# Mutating a minibinder against a phage tail assembly protein

The target was a phage tail assembly protein from Enterobacteriaceae.

Target sequence: MAQDYHHGVRVVEINEGKRGKTEIAEIVLRKPQSGALRGTRLQAIMDMDVGAMMTIIPRISTPALTAQEMAEMDPADLTALSVEVVTFLLKKSVLAGLPTA

Starting binder sequence: SIDEELRRRMREIVRELRKRGRASLSSVLKAALEAFAELEGISPANIIYLPGEVRRRVLMIGAEVLREVEEEEEAEENQ

A model of the two together, with the target as the first chain:
């Protein structure tokens, strides 16, 4: 992997992750392509909107999380994953300064 | 204001993270949300229930502070 956890991949530790009887300790997120963003808005991503994150995260995660797993996710784990989505899509210059919009 | 207090606290946090080699955009944004929760007197578990515009503003403050501290420390190195 040329861009493992810094640019192209994020490994996120999960505290309350389960799939059946198995614990999920880590979720790997890859950089979203435009298709992963279908049905969401950049504004919603900037807001860390739960609906947007529940749409995007399963599309880019390994394991590929189900809608039910997303709905049952611990709020702190969801927050950690959501921050990583933001860092993939928005650079600190966009977040720190005047937005291009 | 809360935003001014958050910014002051974040400058300290970012400098410490940079000293330890741990000041990524991800770590700074997470720290900003946590610091904001402390200032509001809410549990970090309740961050997801804040209005989205509040979360966005907190993230923007975190990123702004990271940029500012990076520029300040780079300028000090070049003296």

All structures here were modeled, so every effect on binding is a prediction rather than a measurement.

## Round 1: K30L and L66F

On the binder's helix 2, K30 lay against target A80 and V83 and formed a salt bridge with E84, while L66 on helix 4 grazed target K92. The double mutant came out ahead in the prediction and became the parent sequence. L30 only brushed target T79 and V83, and F66 had no stable partner, so the contacts do not explain the gain.

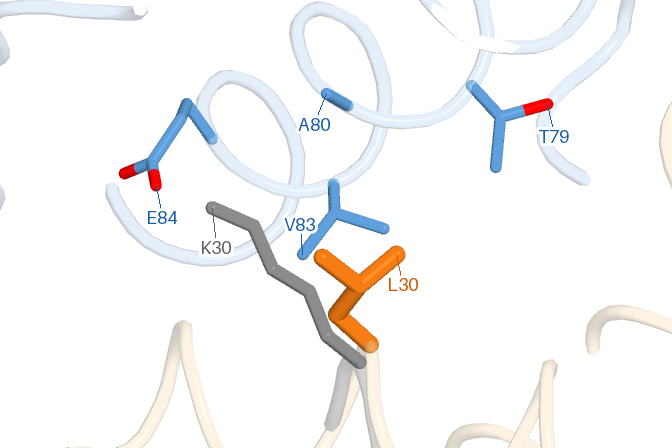
K30L, with the old side chain gray, the new one orange, and target T79, A80, V83 and E84 blue. Throughout, dashed lines are the polar contacts of just the one model drawn; the text counts only contacts that most of the models share.

## Round 2: I47V

Binder I47, on helix 3, made glancing contact with target T79. Valine underperformed in silico and was dropped. One carbon shorter, it no longer reached the target consistently, though poorer packing within the binder could also have mattered.

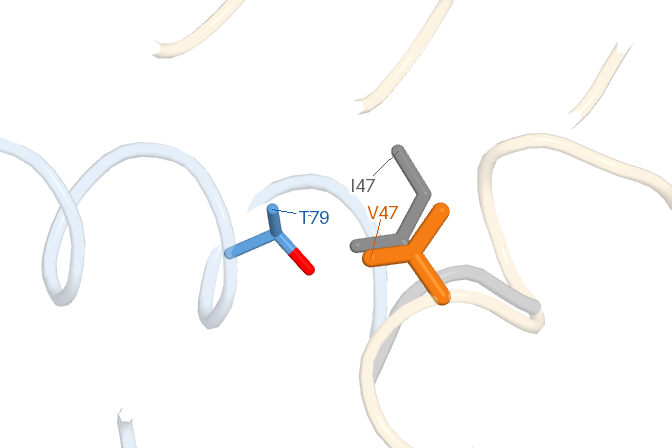
I47V beside target T79.

## Round 3: R55K

From helix 4, binder R55 hydrogen-bonded to the backbone of target D47 and M48 and leaned on M48. Lysine was predicted to boost binding and was carried forward. It kept those interactions and also packed against D47, while binder I48 gained target M48 and L78, and binder Y49 gained target V50. The slimmer cation may have let helix 3 settle onto this hydrophobic patch.

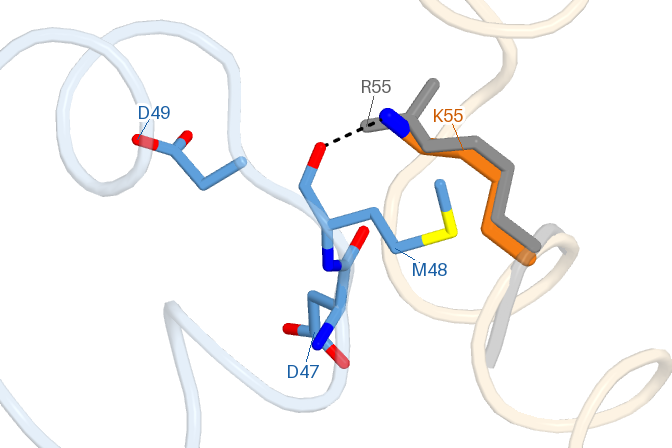
R55K with target D47, M48 and D49.

## Round 4: L30A and L59F

Binder L30 skimmed target T79 and V83, and L59 on helix 4 rested on target M48 and V86. The pair came out behind the parent sequence in the prediction. A30 retained only a light touch on V83, and F59 had the same partners as leucine. Either lost hydrophobic surface or aromatic crowding could have been responsible.

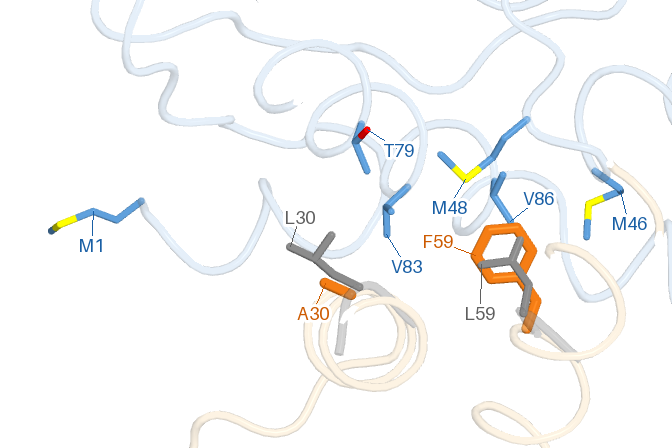
L59F and L30A with target M48, T79, V83 and V86.

## Round 5: F66L

Binder F66 had no lasting contact with the target. Restoring leucine left predicted binding essentially unchanged, so phenylalanine stayed. L66 met target K92 and binder L30 reached target A80, but binder L59 lost target V86. The tie suggests that K30L mattered more than L66F in round 1.

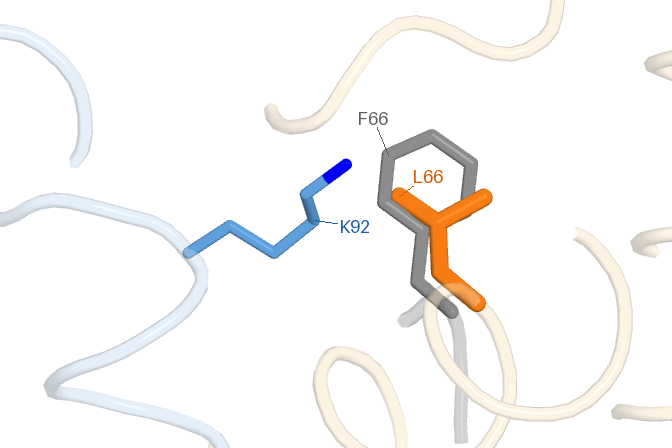
F66L near target K92.

## Round 6: S26T, L29V and K55H

On binder helix 2, S26 hydrogen-bonded to target E84, and L29 brushed target V83, V86 and T87. Binder K55 held the target backbone at D47 and M48. Together the mutations were expected to hurt binding badly. T26 added a hydrogen bond to T87 and V29 sat against V83, but H55 lost the M48 backbone bond, and binder R56 left target M46. Histidine, shorter and mostly neutral, is a plausible culprit, although it was not tested alone.

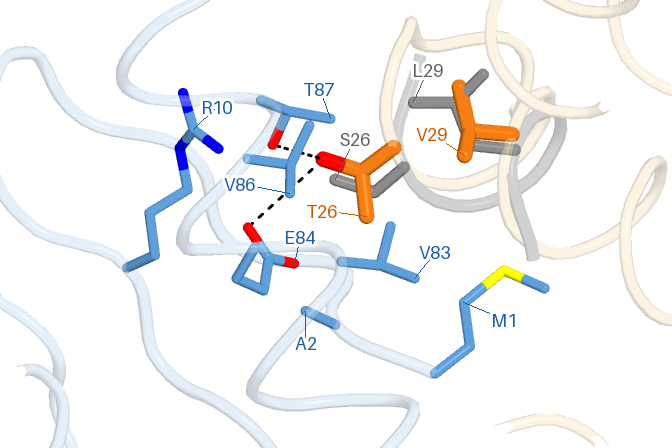
S26T and L29V with target V83, E84, V86 and T87.

## Round 7: L25I and V58I

Binder L25, on helix 2, contacted target T87 and K91, whereas V58 on helix 4 had no regular target partner. The variant finished about level with the parent sequence in silico and was not adopted. I25 kept T87 and exchanged K91 for target L95, I58 stayed off the interface, and binder R56 lost target M46, apparently an even trade.

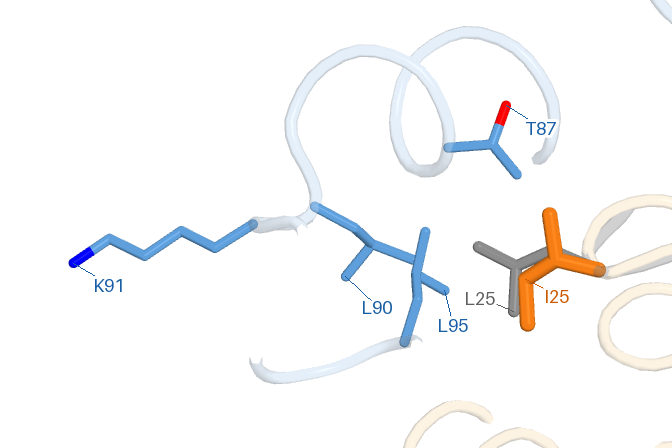
L25I among target T87, L90, K91 and L95.

## Round 8: S27V, K55E and R67Q

Of these binder residues, only K55 engaged the target steadily, at D47 and M48; S27 on helix 2 and R67 on helix 4 did not. The triple mutant fell far behind in the prediction. It could not be placed reliably on the target, leaving no contacts to interpret. Glutamate cannot donate hydrogen bonds to backbone carbonyls and would probably repel D47, but the other mutations may have contributed.

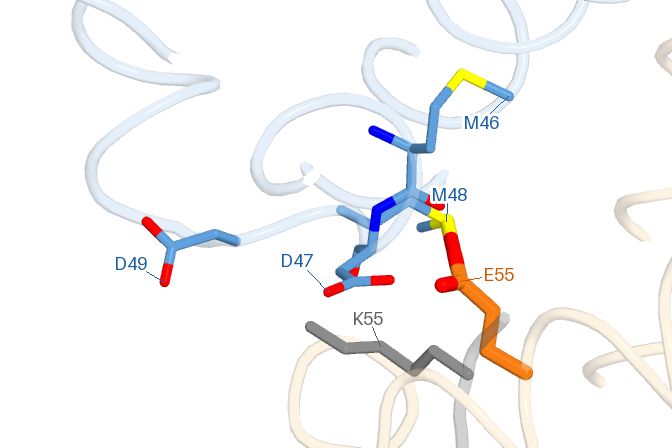
K55E with target M46, D47, M48 and D49.

## Round 9: S26A

The hydroxyl of binder S26 formed a hydrogen bond with target E84. Alanine made no appreciable difference to computed binding, and serine was retained. A26 lay only loosely against target V83, E84 and T87, so the bond seems to have been worth little, perhaps because water competes for it.

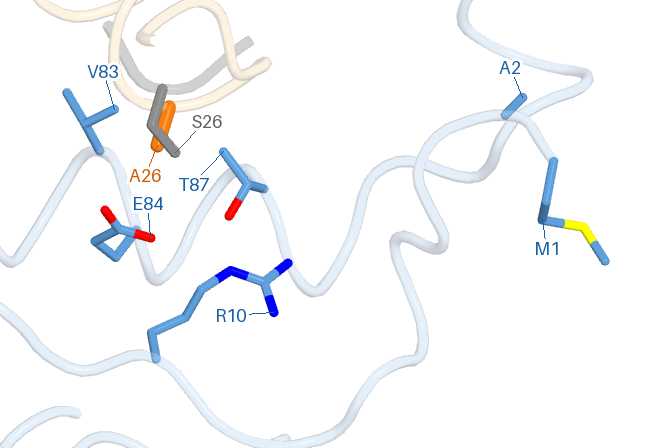
S26A near target V83, E84 and T87.

## Round 10: I48Y, G52H and R67F

Binder I48 nestled against target M48 and L78; on helix 4, G52 grazed target D47 and R67 had no steady partner. The combination underperformed the parent sequence in silico. Yet Y48 hydrogen-bonded to target S82 and the M48 backbone, H52 bonded to target D49, and F67 lay on target K92 and L95. Binder Y49 and L59, however, lost target V50 and V86 respectively, so the added bulk may have displaced better packing.

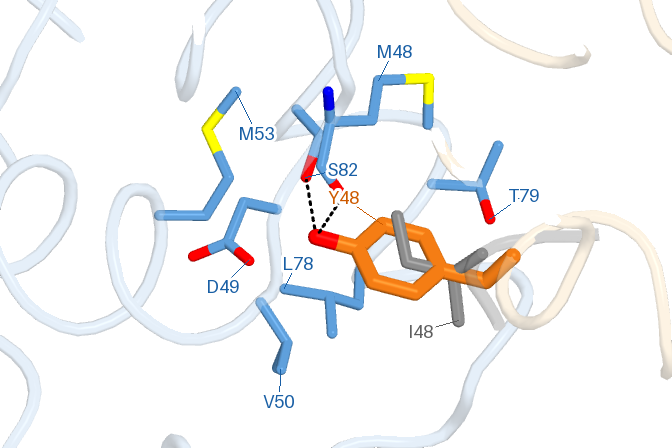
I48Y with target M48, V50, L78, T79 and S82.

## Round 11: L25I, S27T and Y49F

Binder L25 sat against target T87 and K91, S27 made no consistent contact, and Y49 on helix 3 covered target V50 and P75. This set outperformed the parent sequence in silico and replaced it.

The binder shifted on the target. I25 now packed against target T87, L90, L95 and T100 and made a main-chain hydrogen bond with P99. Binder F66 gained target L98 and P99, and binder E70 also reached L98, while binder R56 lost target M46. F49 kept tyrosine's partners, and T27 remained unengaged. Capturing the target's C-terminal tail probably explains the gain, but no single mutation can be credited, and L25I had brought no benefit alongside V58I.

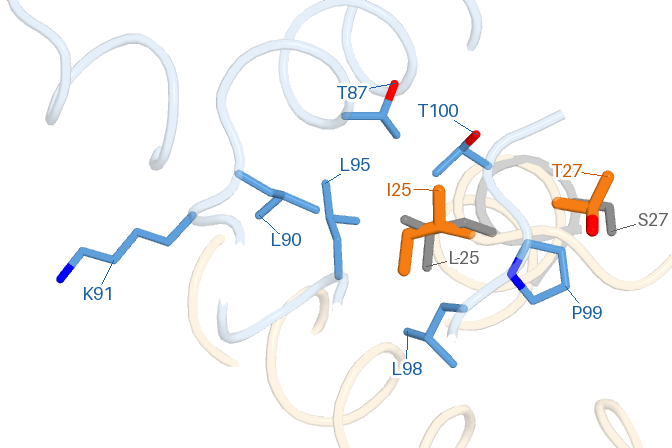
L25I and S27T with target T87, L90, L95, P99 and T100.

## Round 12: S26V and I48L

In the new parent sequence, S26 still bonded to target E84, and I48 touched target M48, V50 and L78. The mutations were predicted to diminish binding. V26 replaced the hydrogen bond with packing on target E84 and T87, while L48 moved from M48 and V50 toward target P75 and T79. Since the serine had earlier seemed dispensable, the altered branching at 48 is the likelier cause.

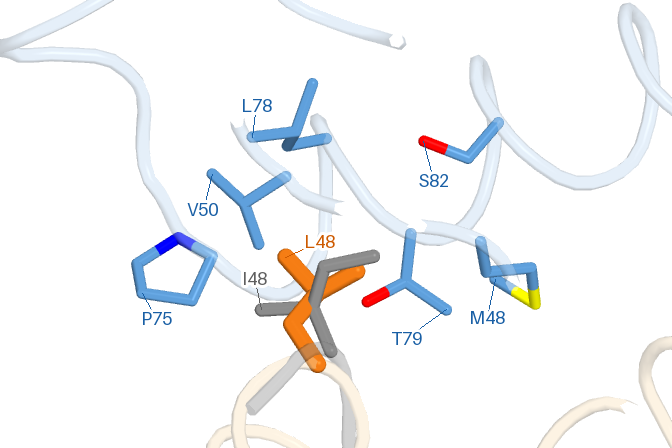
I48L with target M48, V50, P75, L78 and T79.

## Round 13: K55N

Binder K55 lay along target M48 and hydrogen-bonded to its backbone. With asparagine, the design came out far behind in the prediction. N55 still touched M48 but lost the bond, and binder I25 let go of target L95, P99 and T100. Lysine's reach and charge seem to support the whole binding arrangement.

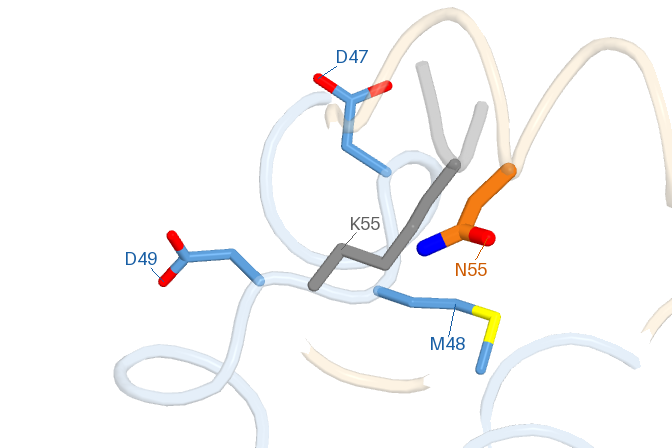
K55N beside target D47, M48 and D49.

## Round 14: L59F

Binder L59 bridged target M48 and V86. Phenylalanine, this time alone, was predicted to diminish binding sharply. It kept M48 but lost V86, and although binder S26 gained a bond to target T87, binder I25 and F66 both lost tail contacts. The ring probably fits this site poorly, consistent with round 4.

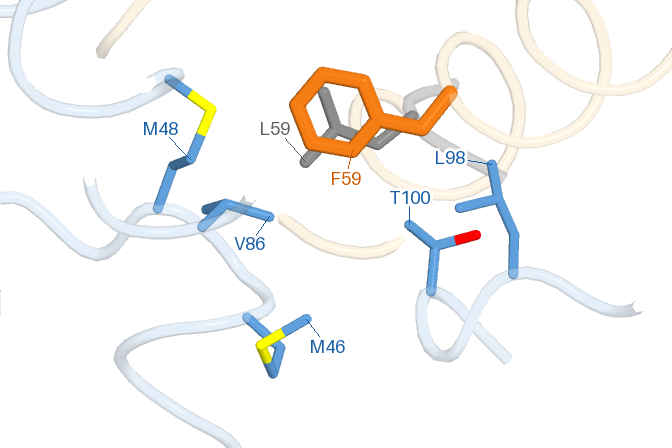
L59F with target M48, V86, L98 and T100.

## Round 15: L30Y, F66E and E77A

Binder L30 rested on target V83, and F66 on target L98 and P99; E77, late in helix 4, had no steady contact. The variant underperformed in silico. Y30 turned to target T79 and A80, E66 disengaged, and binder I25 and E70 lost tail contacts, though binder M60 picked up L98. A carboxylate would suit that nonpolar surface poorly, but its share of the loss is unresolved.

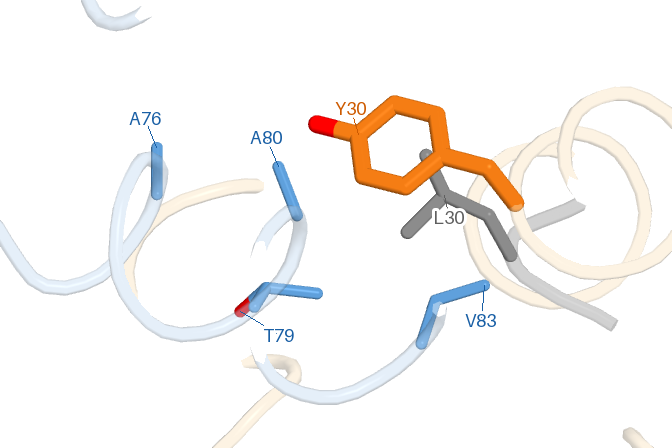
L30Y near target T79, A80 and V83.

## Round 16: F66W

The ring of binder F66 lay against target L98 and P99. Enlarging it to tryptophan was expected to hurt binding. W66 found no stable contact, and binder I25 lost target L95, P99 and T100. With the tail engaged, size as well as hydrophobicity appeared to matter here.

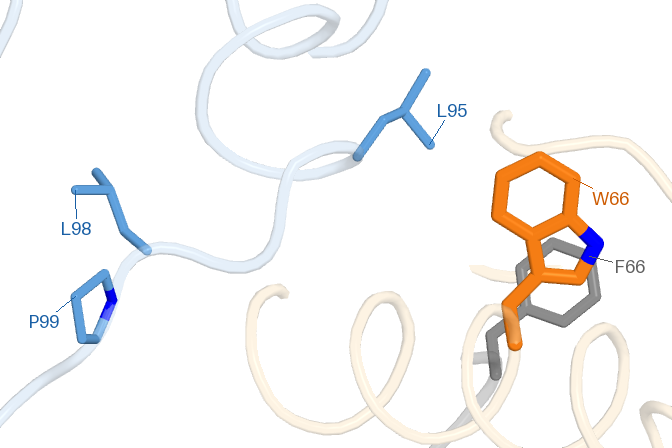
F66W with target L95, L98 and P99.

## Round 17: S26A, F66S and R67E

Binder S26 bonded to target E84, F66 covered target L98 and P99, and R67 hydrogen-bonded to the backbone of target A96. The prediction put this variant behind the parent sequence. A26 made only faint contacts, S66 and E67 made no stable ones, and binder I25 and E70 again lost tail contacts. A loosened tail is the likely explanation, though the mutations cannot be separated.

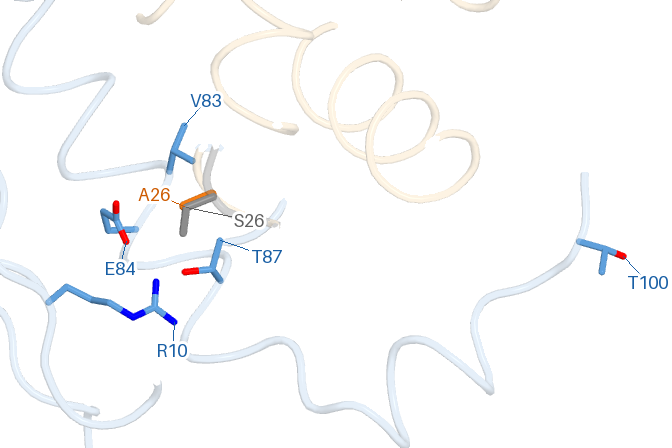
S26A with target V83, E84, T87 and T100.

## The design carrying L25I, S27T, K30L, Y49F, R55K and L66F

The best design came from round 11 and included the mutations from rounds 1 and 3. It came out far ahead of the start in the prediction, with a confidently modeled interface.

Final binder sequence: SIDEELRRRMREIVRELRKRGRASISTVLLAALEAFAELEGISPANIIFLPGEVKRRVLMIGAEVFREVEEEEEAEENQ

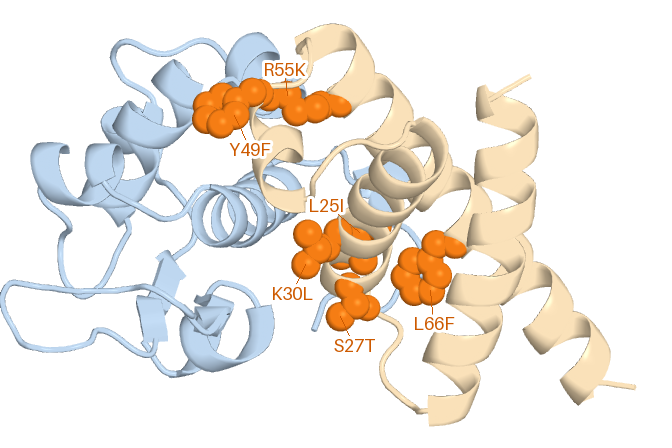
The final complex, with the target pale blue, the binder pale orange, and side chains differing from the start as orange spheres.

The predictions favor a binder that grips both the region around target M48 and the C-terminal tail. At the first site they prefer lysine at binder position 55 to reach the target backbone, leucine at 59 to span target M48 and V86, and hydrophobic I48 and F49 over target V50, P75 and L78. Binder R56 adds a salt bridge to target D47, and binder L30 covers target V83. At the tail they favor binder I25 and F66, with R67 bonding to the target backbone.

The predictions argue against short or acidic residues at 55, phenylalanine at 59 and tryptophan at 66. Less certainly, because these came in combinations, they disfavor polar residues at 66 and leucine or tyrosine at 48. Extra hydrogen bonds did not rescue predicted binding when the main anchors were disturbed.